# Side-chain choices for a minibinder against Legionella uL18

The site on large ribosomal subunit protein uL18 from Legionella pneumophila is a stretch of β-sheet and adjoining loops where tyrosines and valines lie among acidic and basic side chains. A binder has to cover the nonpolar surface while accommodating the charges and hydrogen-bonding groups beside it. The candidate here is a helical minibinder of 76 residues. All structures and outcomes are computed predictions, and none is measured.

Target sequence: MNKQNARHRRGLKAKALIRKTGRSRLVVYRSGVHIYSQIVKSDQLGDKVLVASSTIDKELRSSLTGKSKVEQASLVGQLLGKRAKAAGITQVAFDRAGYKYHGRVKALAEGAREAGLDF

Starting binder: SAKFMAVLAFFRRKKQQGLITARQFYSILDILDANEKASDDEVVAVVRRRLGDKIADDLREAYRRYDAEQAAAANQ

Predicted starting complex, target first:
């Protein structure tokens, strides 16, 4: 019994350390007009942005015309995933930053998964 | 722009550390979004007027860190 408890605690500690130091985070921000996403990697100096995508991207401009906010968020997520794969990033930790998982946040996340991000 | 996204990441970390509130973070985002084409000094002035000296000084630091990182990358 005591060995399994110690092994369990060691497993949890190792997972927390890997998440703290190893995985990039997918972060989402919303303004009233735009949605932004970025994949960041944290170190002692701060957060470094590895890739980003948003509704202000020129690459998306014509694709966003006539679409709902939810549809636009999906396209932002798909572009984020495409850029992440080109940068060699496949596994991320999703950070909702206090948003509920629905609407634009959900659509962005599902678009990123559709483009190949694992989270 | 890359600088815009880097500044967001800088303030997101401050929010996570409890150094600014969520309301302050989203006010910063709204100001940056509305002033995308303004110079750094102009944006800092808007932030100082609306959110006070501390956050404006933090924004100037975020700009300075980004510029230093770009200079270091150019030397690689």
């Amino acid at each position: 019994m005591n060995k399994q408890n110690a092994r369990h605690r060691r497993g949890l500690k190792a997972k927390a350390l890997i998440r703290k130091t190893g995985r990039s985070r997918l972060v989402v921000y919303r303004s009233g007009v735009h949605i932004y996403s970025q994949i960041v990697k944290s170190d002692q100096l701060g957060d470094k942005v590895l890739v980003a995508s948003s509704t202000i991207d020129k690459e998306l401009r014509s694709s966003l015309t006539g679409k709902s906010k939810v549809e636009q968020a999906s396209l932002v997520g798909q572009l984020l995933g495409k850029r992440a794969k080109a940068a060699g990033i496949t596994q991320v930790a999703f950070d909702r930053a206090g948003y509920k998982y629905h609407g634009r946040v959900k659509a962005l996340a599902e678009g990123a998964r559709e483009a190949g991000l694992d989270f | 722009s890359a600088k815009f996204m880097a500044v967001l990441a800088f303030f997101r970390r401050k929010k996570q550390q409890g150094l600014i509130t969520a309301r302050q973070f989203y006010s910063i985002l709204d100001i940056l979004d509305a002033n995308e084409k303004a110079s750094d000094d102009e944006v800092v002035a808007v932030v100082r007027r609306r959110l006070g000296d501390k956050i404006a000084d933090d924004l100037r630091e975020a700009y300075r860190r980004y510029d230093a990182e770009q200079a270091a990358a150019a030397n690689q």

In the starting model, binder helix 1 lays F4, M5, L8, R12 and R13 across the sheet, while helix 2 meets target Y29, Y36 and Y99. Each step is compared with the reference, the best design up to that point.

## 1. A6G/L8S/A9R

A6G/L8S/A9R appears to impair predicted binding severely. In helix 1, L8 rests against target Y29, A6 grazes target V49, and A9 lies just within reach of target Y29, Q38, V40, D47 and V49. The variant cannot be placed reliably. Lost leucine packing, a helix loosened by glycine and crowding by arginine are all plausible causes, and cannot be separated. The starting design remains the reference.

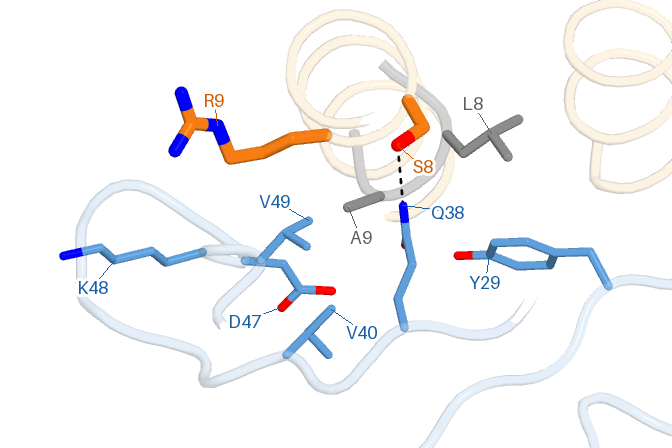
A9R and L8S near target Y29, Q38, D47 and V49, with old side chains gray, new ones orange and target residues blue. Here and below, any dashes link polar atoms that lie close in one sampled model; the discussion ignores those that don't recur across predictions.

## 2. L29Y

In our computational screen, L29Y is predicted to weaken binding greatly and is dropped. Binder L29, in helix 2, sits against target Y36, and the variant yields no dependable complex. A rigid aromatic ring may be too large for the space that leucine fills.

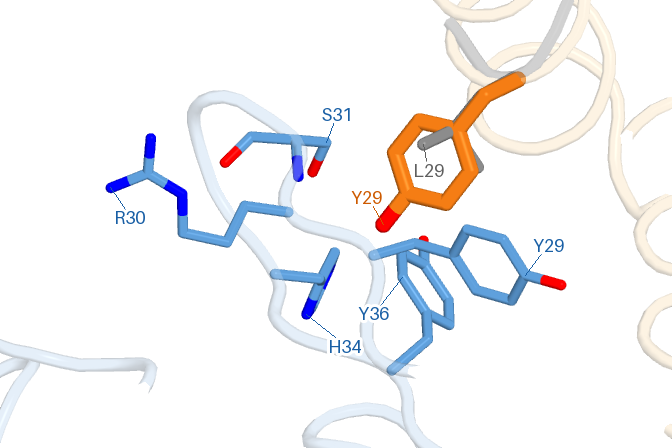
L29Y, laid onto the earlier design's pose, near target Y29, S31, H34 and Y36.

## 3. R12Y

Judged against the reference, the R12Y variant's predicted hold on the target is firmer. In helix 1, R12 lies on target V27 and Y29 and forms salt bridges with target D47 and D95, but also approaches the positive target R25. Tyrosine keeps the packing, extends it to target D95 and A97, and hydrogen-bonds to D95. Binder L8 also gains contact with target Y36. Broader packing and relief from repulsion probably outweigh the lost salt bridges. R12Y is carried forward.

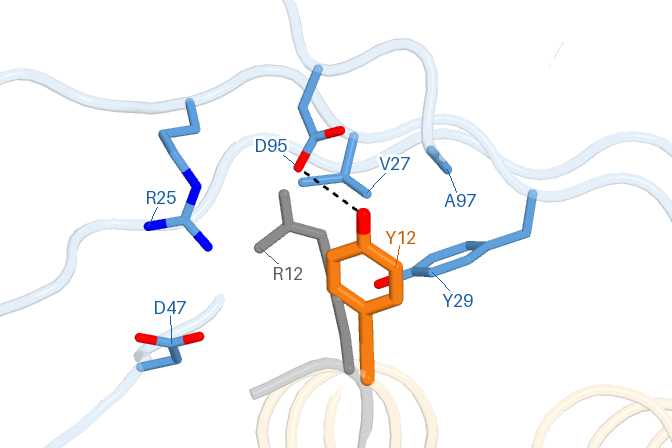
R12Y among target R25, V27, Y29, D47, D95 and A97.

## 4. M5L/R13D/Y26K

M5L/R13D/Y26K appears to impair modelled binding sharply, so the reference stands. Binder M5 contacts target Y36, Q38 and A52, binder R13 pairs with target D47, and binder Y26 packs and hydrogen-bonds with target Y99. No trustworthy arrangement emerges for the variant. Aspartate could repel target D47, but any of the substitutions might be responsible.

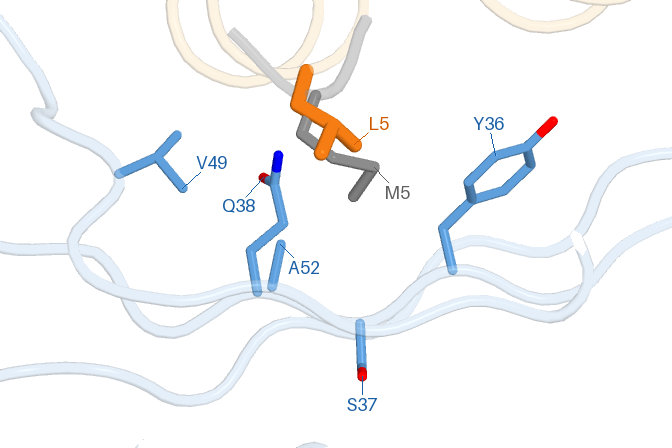
M5L near target Y36, Q38, V49 and A52.

## 5. E36D

E36D is predicted to leave binding essentially unchanged and is not kept. Binder E36, in a loop, only brushes target I56, and the shorter aspartate has no persistent partner. Elsewhere, binder Y26 gains a hydrogen bond to the backbone of target A97. The glutamate's marginal contact seems to contribute little.

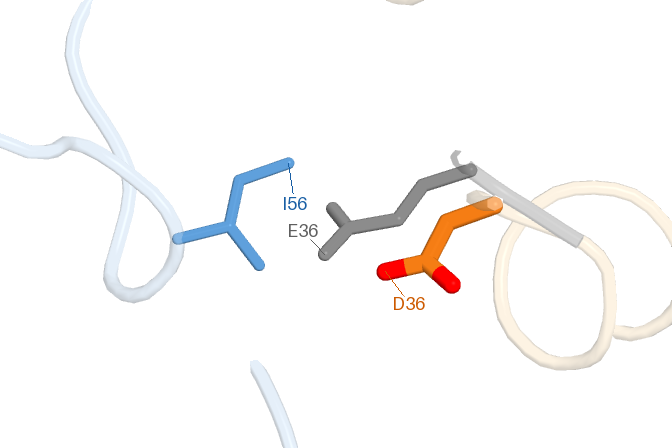
E36D beside target I56.

## 6. Y12F/Y26E/L29V

Against the reference, the Y12F/Y26E/L29V variant's computed hold is far looser, and it is set aside. Y12F removes the hydroxyl that bonds to target D95, Y26E replaces the ring lying against target Y99, and L29V shortens the side chain that meets target Y36. The variant's position on the target is uncertain, and the loss cannot be assigned to any one change.

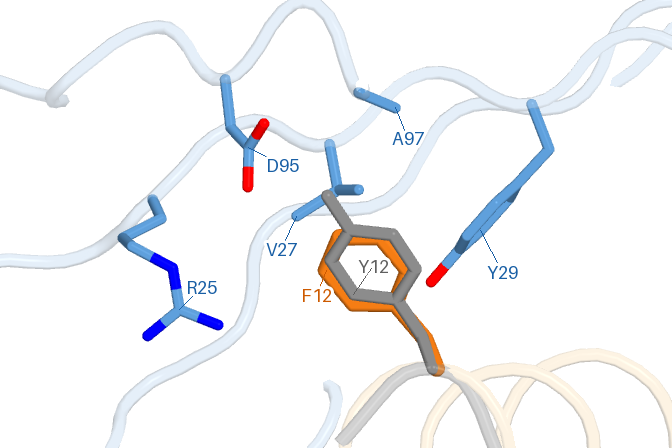
Y12F, laid onto the earlier design's pose, with target V27, Y29, D95 and A97.

## 7. A9Q

A9Q appears to impair predicted binding heavily, so alanine stays. Its methyl group, on helix 1, makes only glancing contact with target Y29, Q38, V40, D47 and V49. With glutamine, no reliable complex is obtained. The likely reason is lack of room: a residue with light contacts on many sides may be valuable because it is small.

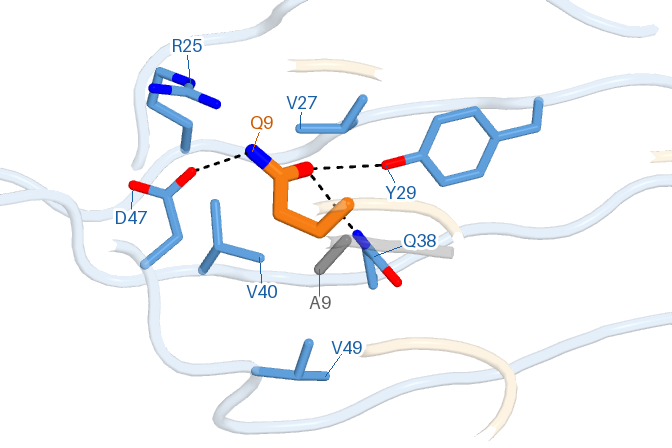
A9Q facing target Y29, Q38, V40, D47 and V49.

## 8. Y26Q

In the screen, Y26Q is predicted to strengthen binding and enters the reference. The helix 2 tyrosine packs against target Y99 and hydrogen-bonds to it, whereas glutamine bonds to the backbone of target R30. A flexible amide may suit this spot because it can reach a main-chain group, which is usually less mobile than a side chain.

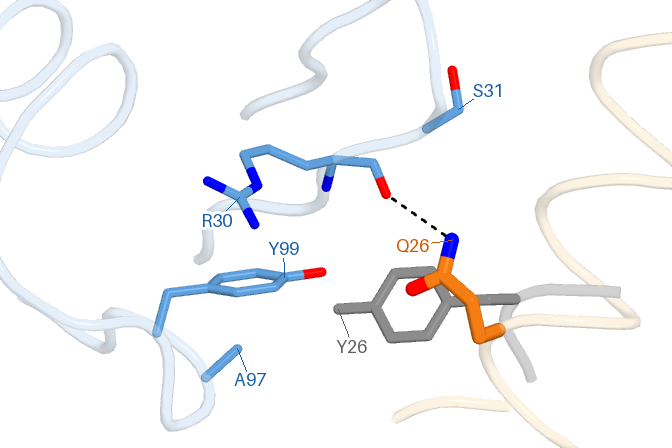
Y26Q near target R30, S31, A97 and Y99.

## 9. M5E

Compared with the reference, the M5E variant's modelled grip is much looser. Methionine, in helix 1, covers target Y36, Q38 and A52. Glutamate retains the backbone hydrogen bond to target Q38, adds another bond to that residue and lies against target V49 and A52, but loses the packing on Y36 and Q38. The new bond probably cannot repay that loss and the cost of partly burying a charge. M5 is retained.

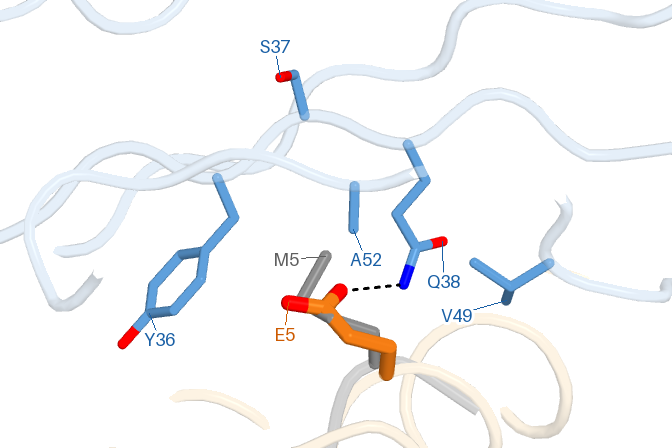
M5E with target Y36, Q38, V49 and A52.

## 10. L8M/Q16W/D30T

L8M/Q16W/D30T appears to impair computed binding greatly and is discarded. Binder L8 contacts target Y29 and Y36, while methionine reaches target V27, V28, Y29 and Q38. Binder W16 skims target R25, where glutamine has no lasting contact, and T30 trades aspartate's light touch on target S31 for hydrogen bonds to target Y29.

The binder also shifts, losing the packing of its Y12 on target A97 and the hydrogen bonds from its Q26 and D33 to target R30 and S31, respectively. The new contacts seem to come at the expense of established ones, though which substitution drives the shift is unresolved.

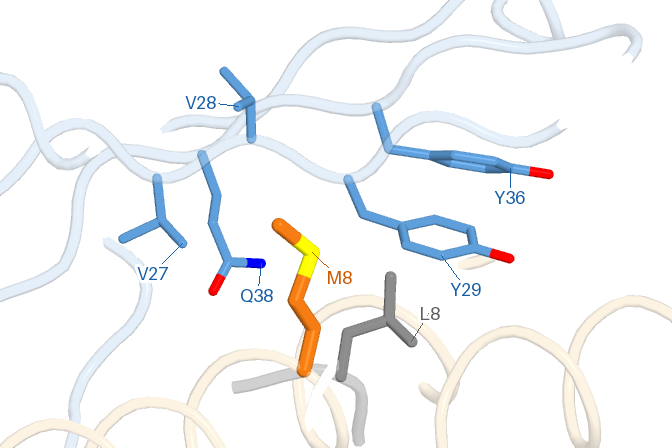
L8M near target V27, V28, Y29, Y36 and Q38.

## 11. D30E

D30E is predicted to leave binding about the same, and the reference keeps aspartate. D30, in helix 2, scarcely reaches target S31. The longer glutamate settles against it and hydrogen-bonds to the backbone of target G32. The cost of ordering and desolvating a flexible, charged side chain may cancel that gain.

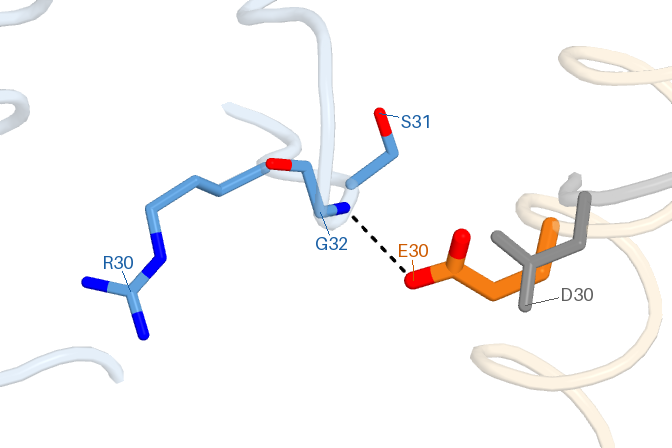
D30E beside target R30, S31 and G32.

## 12. Q16R

Judged against the reference, the Q16R variant's predicted hold is firmer, and it becomes the new reference. Q16, in helix 1, has no stable target partner, and arginine shows only an approach to the like-charged target R25. These contacts do not explain the gain. Longer-range attraction to target D47 and D95 is one possibility.

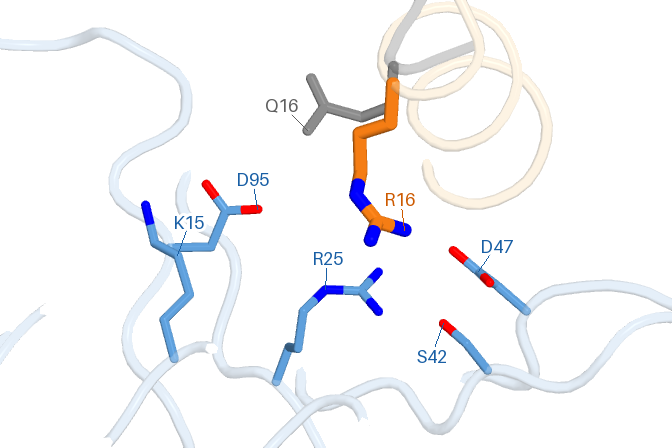
Q16R with target R25, S42, D47 and D95.

## 13. L29I

L29I appears to have no appreciable effect on predicted binding and is not adopted at this step. The binder's leucine touches target Y29 and Y36, whereas isoleucine keeps only the former. The position seems to tolerate different branching in an aliphatic side chain of the same size.

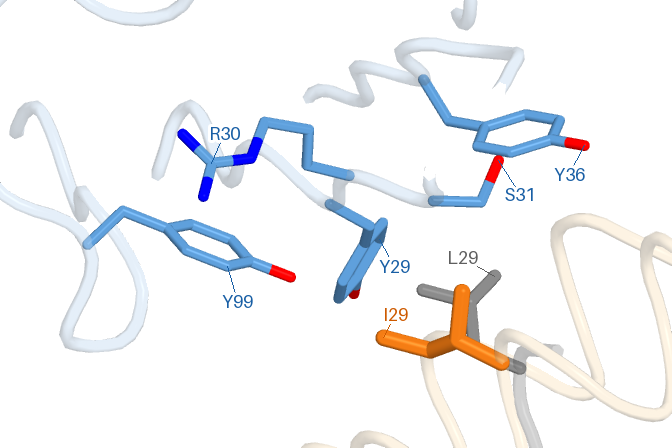
L29I near target Y29, S31, Y36 and Y99.

## 14. R16E

In our screen, R16E is predicted to weaken binding, so arginine stays. Reversing the charge exchanges one like-charged neighbour, target R25, for another, target D95. Binder R13 gains a hydrogen bond to the backbone of target G46, without making up the difference. Since glutamine also ranks below arginine, the nearby acids may matter more here than target R25 does.

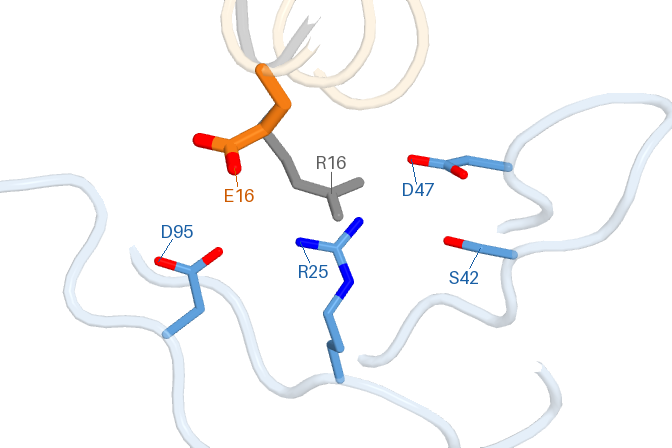
R16E among target R25, S42, D47 and D95.

## 15. F4L/L29I/E36L

Relative to the reference, the F4L/L29I/E36L variant's computed hold is firmer, and all three substitutions are carried forward. Binder L4 takes over phenylalanine's contact with target Y36, and I29 again keeps target Y29 while releasing Y36. Binder L36 lies against target I56, as glutamate does in this reference, but offers a better nonpolar match. Binder D33 gains packing against target H34 and Y36. Because L29I alone is neutral, the benefit probably involves F4L, E36L or the combination.

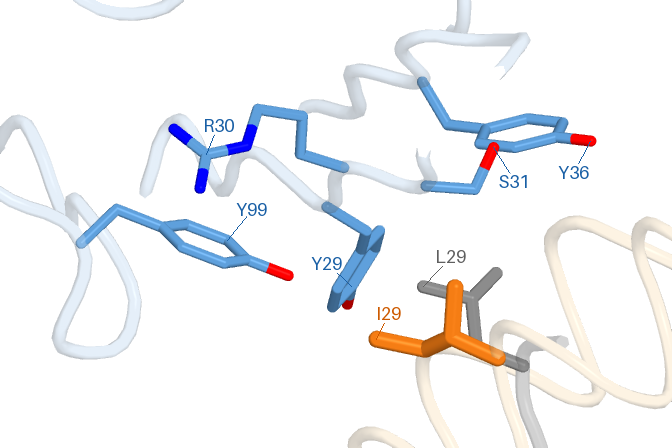
L29I with target Y29, R30, S31 and Y36.

## 16. R16K

R16K appears to make little difference to modelled binding, and R16 remains. Lysine is also close to target R25 and adds a salt bridge to target D47. The tie suggests that positive charge matters more at this position than a particular pairing.

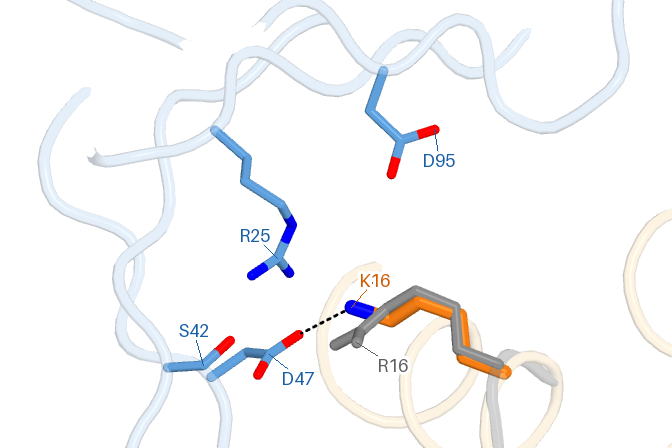
R16K near target R25, S42, D47 and D95.

## 17. D33L

D33L is predicted to weaken binding drastically and is rejected. In helix 2, D33 hydrogen-bonds to target S31 and Y36 and nestles against both, as well as target H34. Leucine keeps only the packing on Y36. Binder L8 also loses target Y36, and binder L36 loses target I56. The aspartate's hydrogen bonds probably help seat the wider interface, which a hydrocarbon of similar shape cannot do.

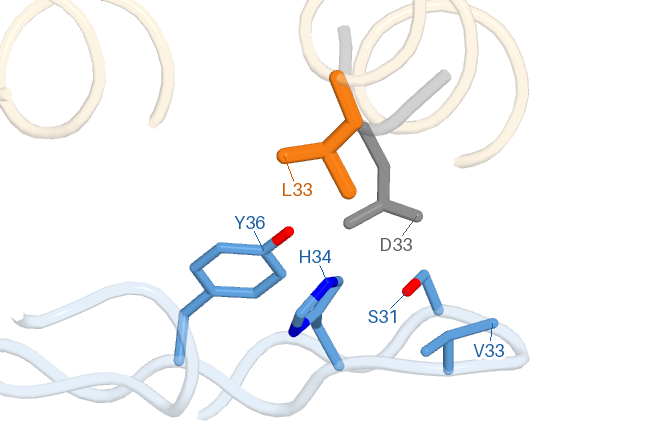
D33L beside target S31, V33, H34 and Y36.

## 18. R13V

Judged against the reference, the R13V variant's predicted hold is neither firmer nor looser, so R13 stays. This helix 1 arginine bonds to the backbone of target D43, lies along target G46 and D47, and forms a salt bridge with D47. Valine merely rests against D47. The polar contacts may yield little net benefit because water competes for them.

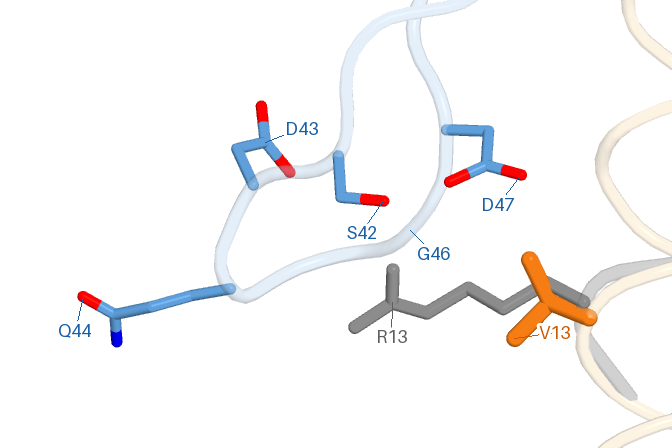
R13V near target D43, G46 and D47.

## The highest-ranked design

The best design is that of step 15. It differs from the start by F4L/R12Y/Q16R/Y26Q/L29I/E36L, ranks far above it in predicted binding, and has a confidently modelled interface.

Final binder: SAKLMAVLAFFYRKKRQGLITARQFQSIIDILDANLKASDDEVVAVVRRRLGDKIADDLREAYRRYDAEQAAAANQ

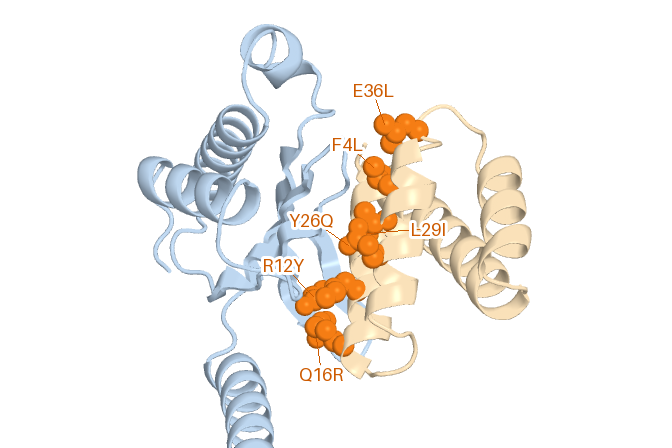
The whole final complex, with the target pale blue, the binder pale orange and the side chains that differ from the start as orange spheres.

## What this target wants from a binder

On helix 1, the predictions favor uncharged packing against the sheet: methionine at position 5 over target Y36, Q38 and A52, a small residue at 9, and tyrosine at 12, covering target V27, Y29 and A97 and bonding to D95. Leucine at 8 spans target Y29 and Y36, although it is never varied alone. Position 16 does best with arginine or lysine.

On helix 2, they favor glutamine at 26, which in the final model bonds to target Y99 as well as the R30 backbone, leucine or isoleucine at 29, and aspartate at 33 for target S31 and Y36. Binder F25 adds untested packing on target Y29. Leucines at binder positions 4 and 36 are supported only as part of a combination, while position 13 tolerates valine and position 30 glutamate.

The predictions argue against an acid at binder position 5 or 16, a long side chain such as glutamine at 9, tyrosine at 29, and leucine in place of the hydrogen-bonding aspartate at 33.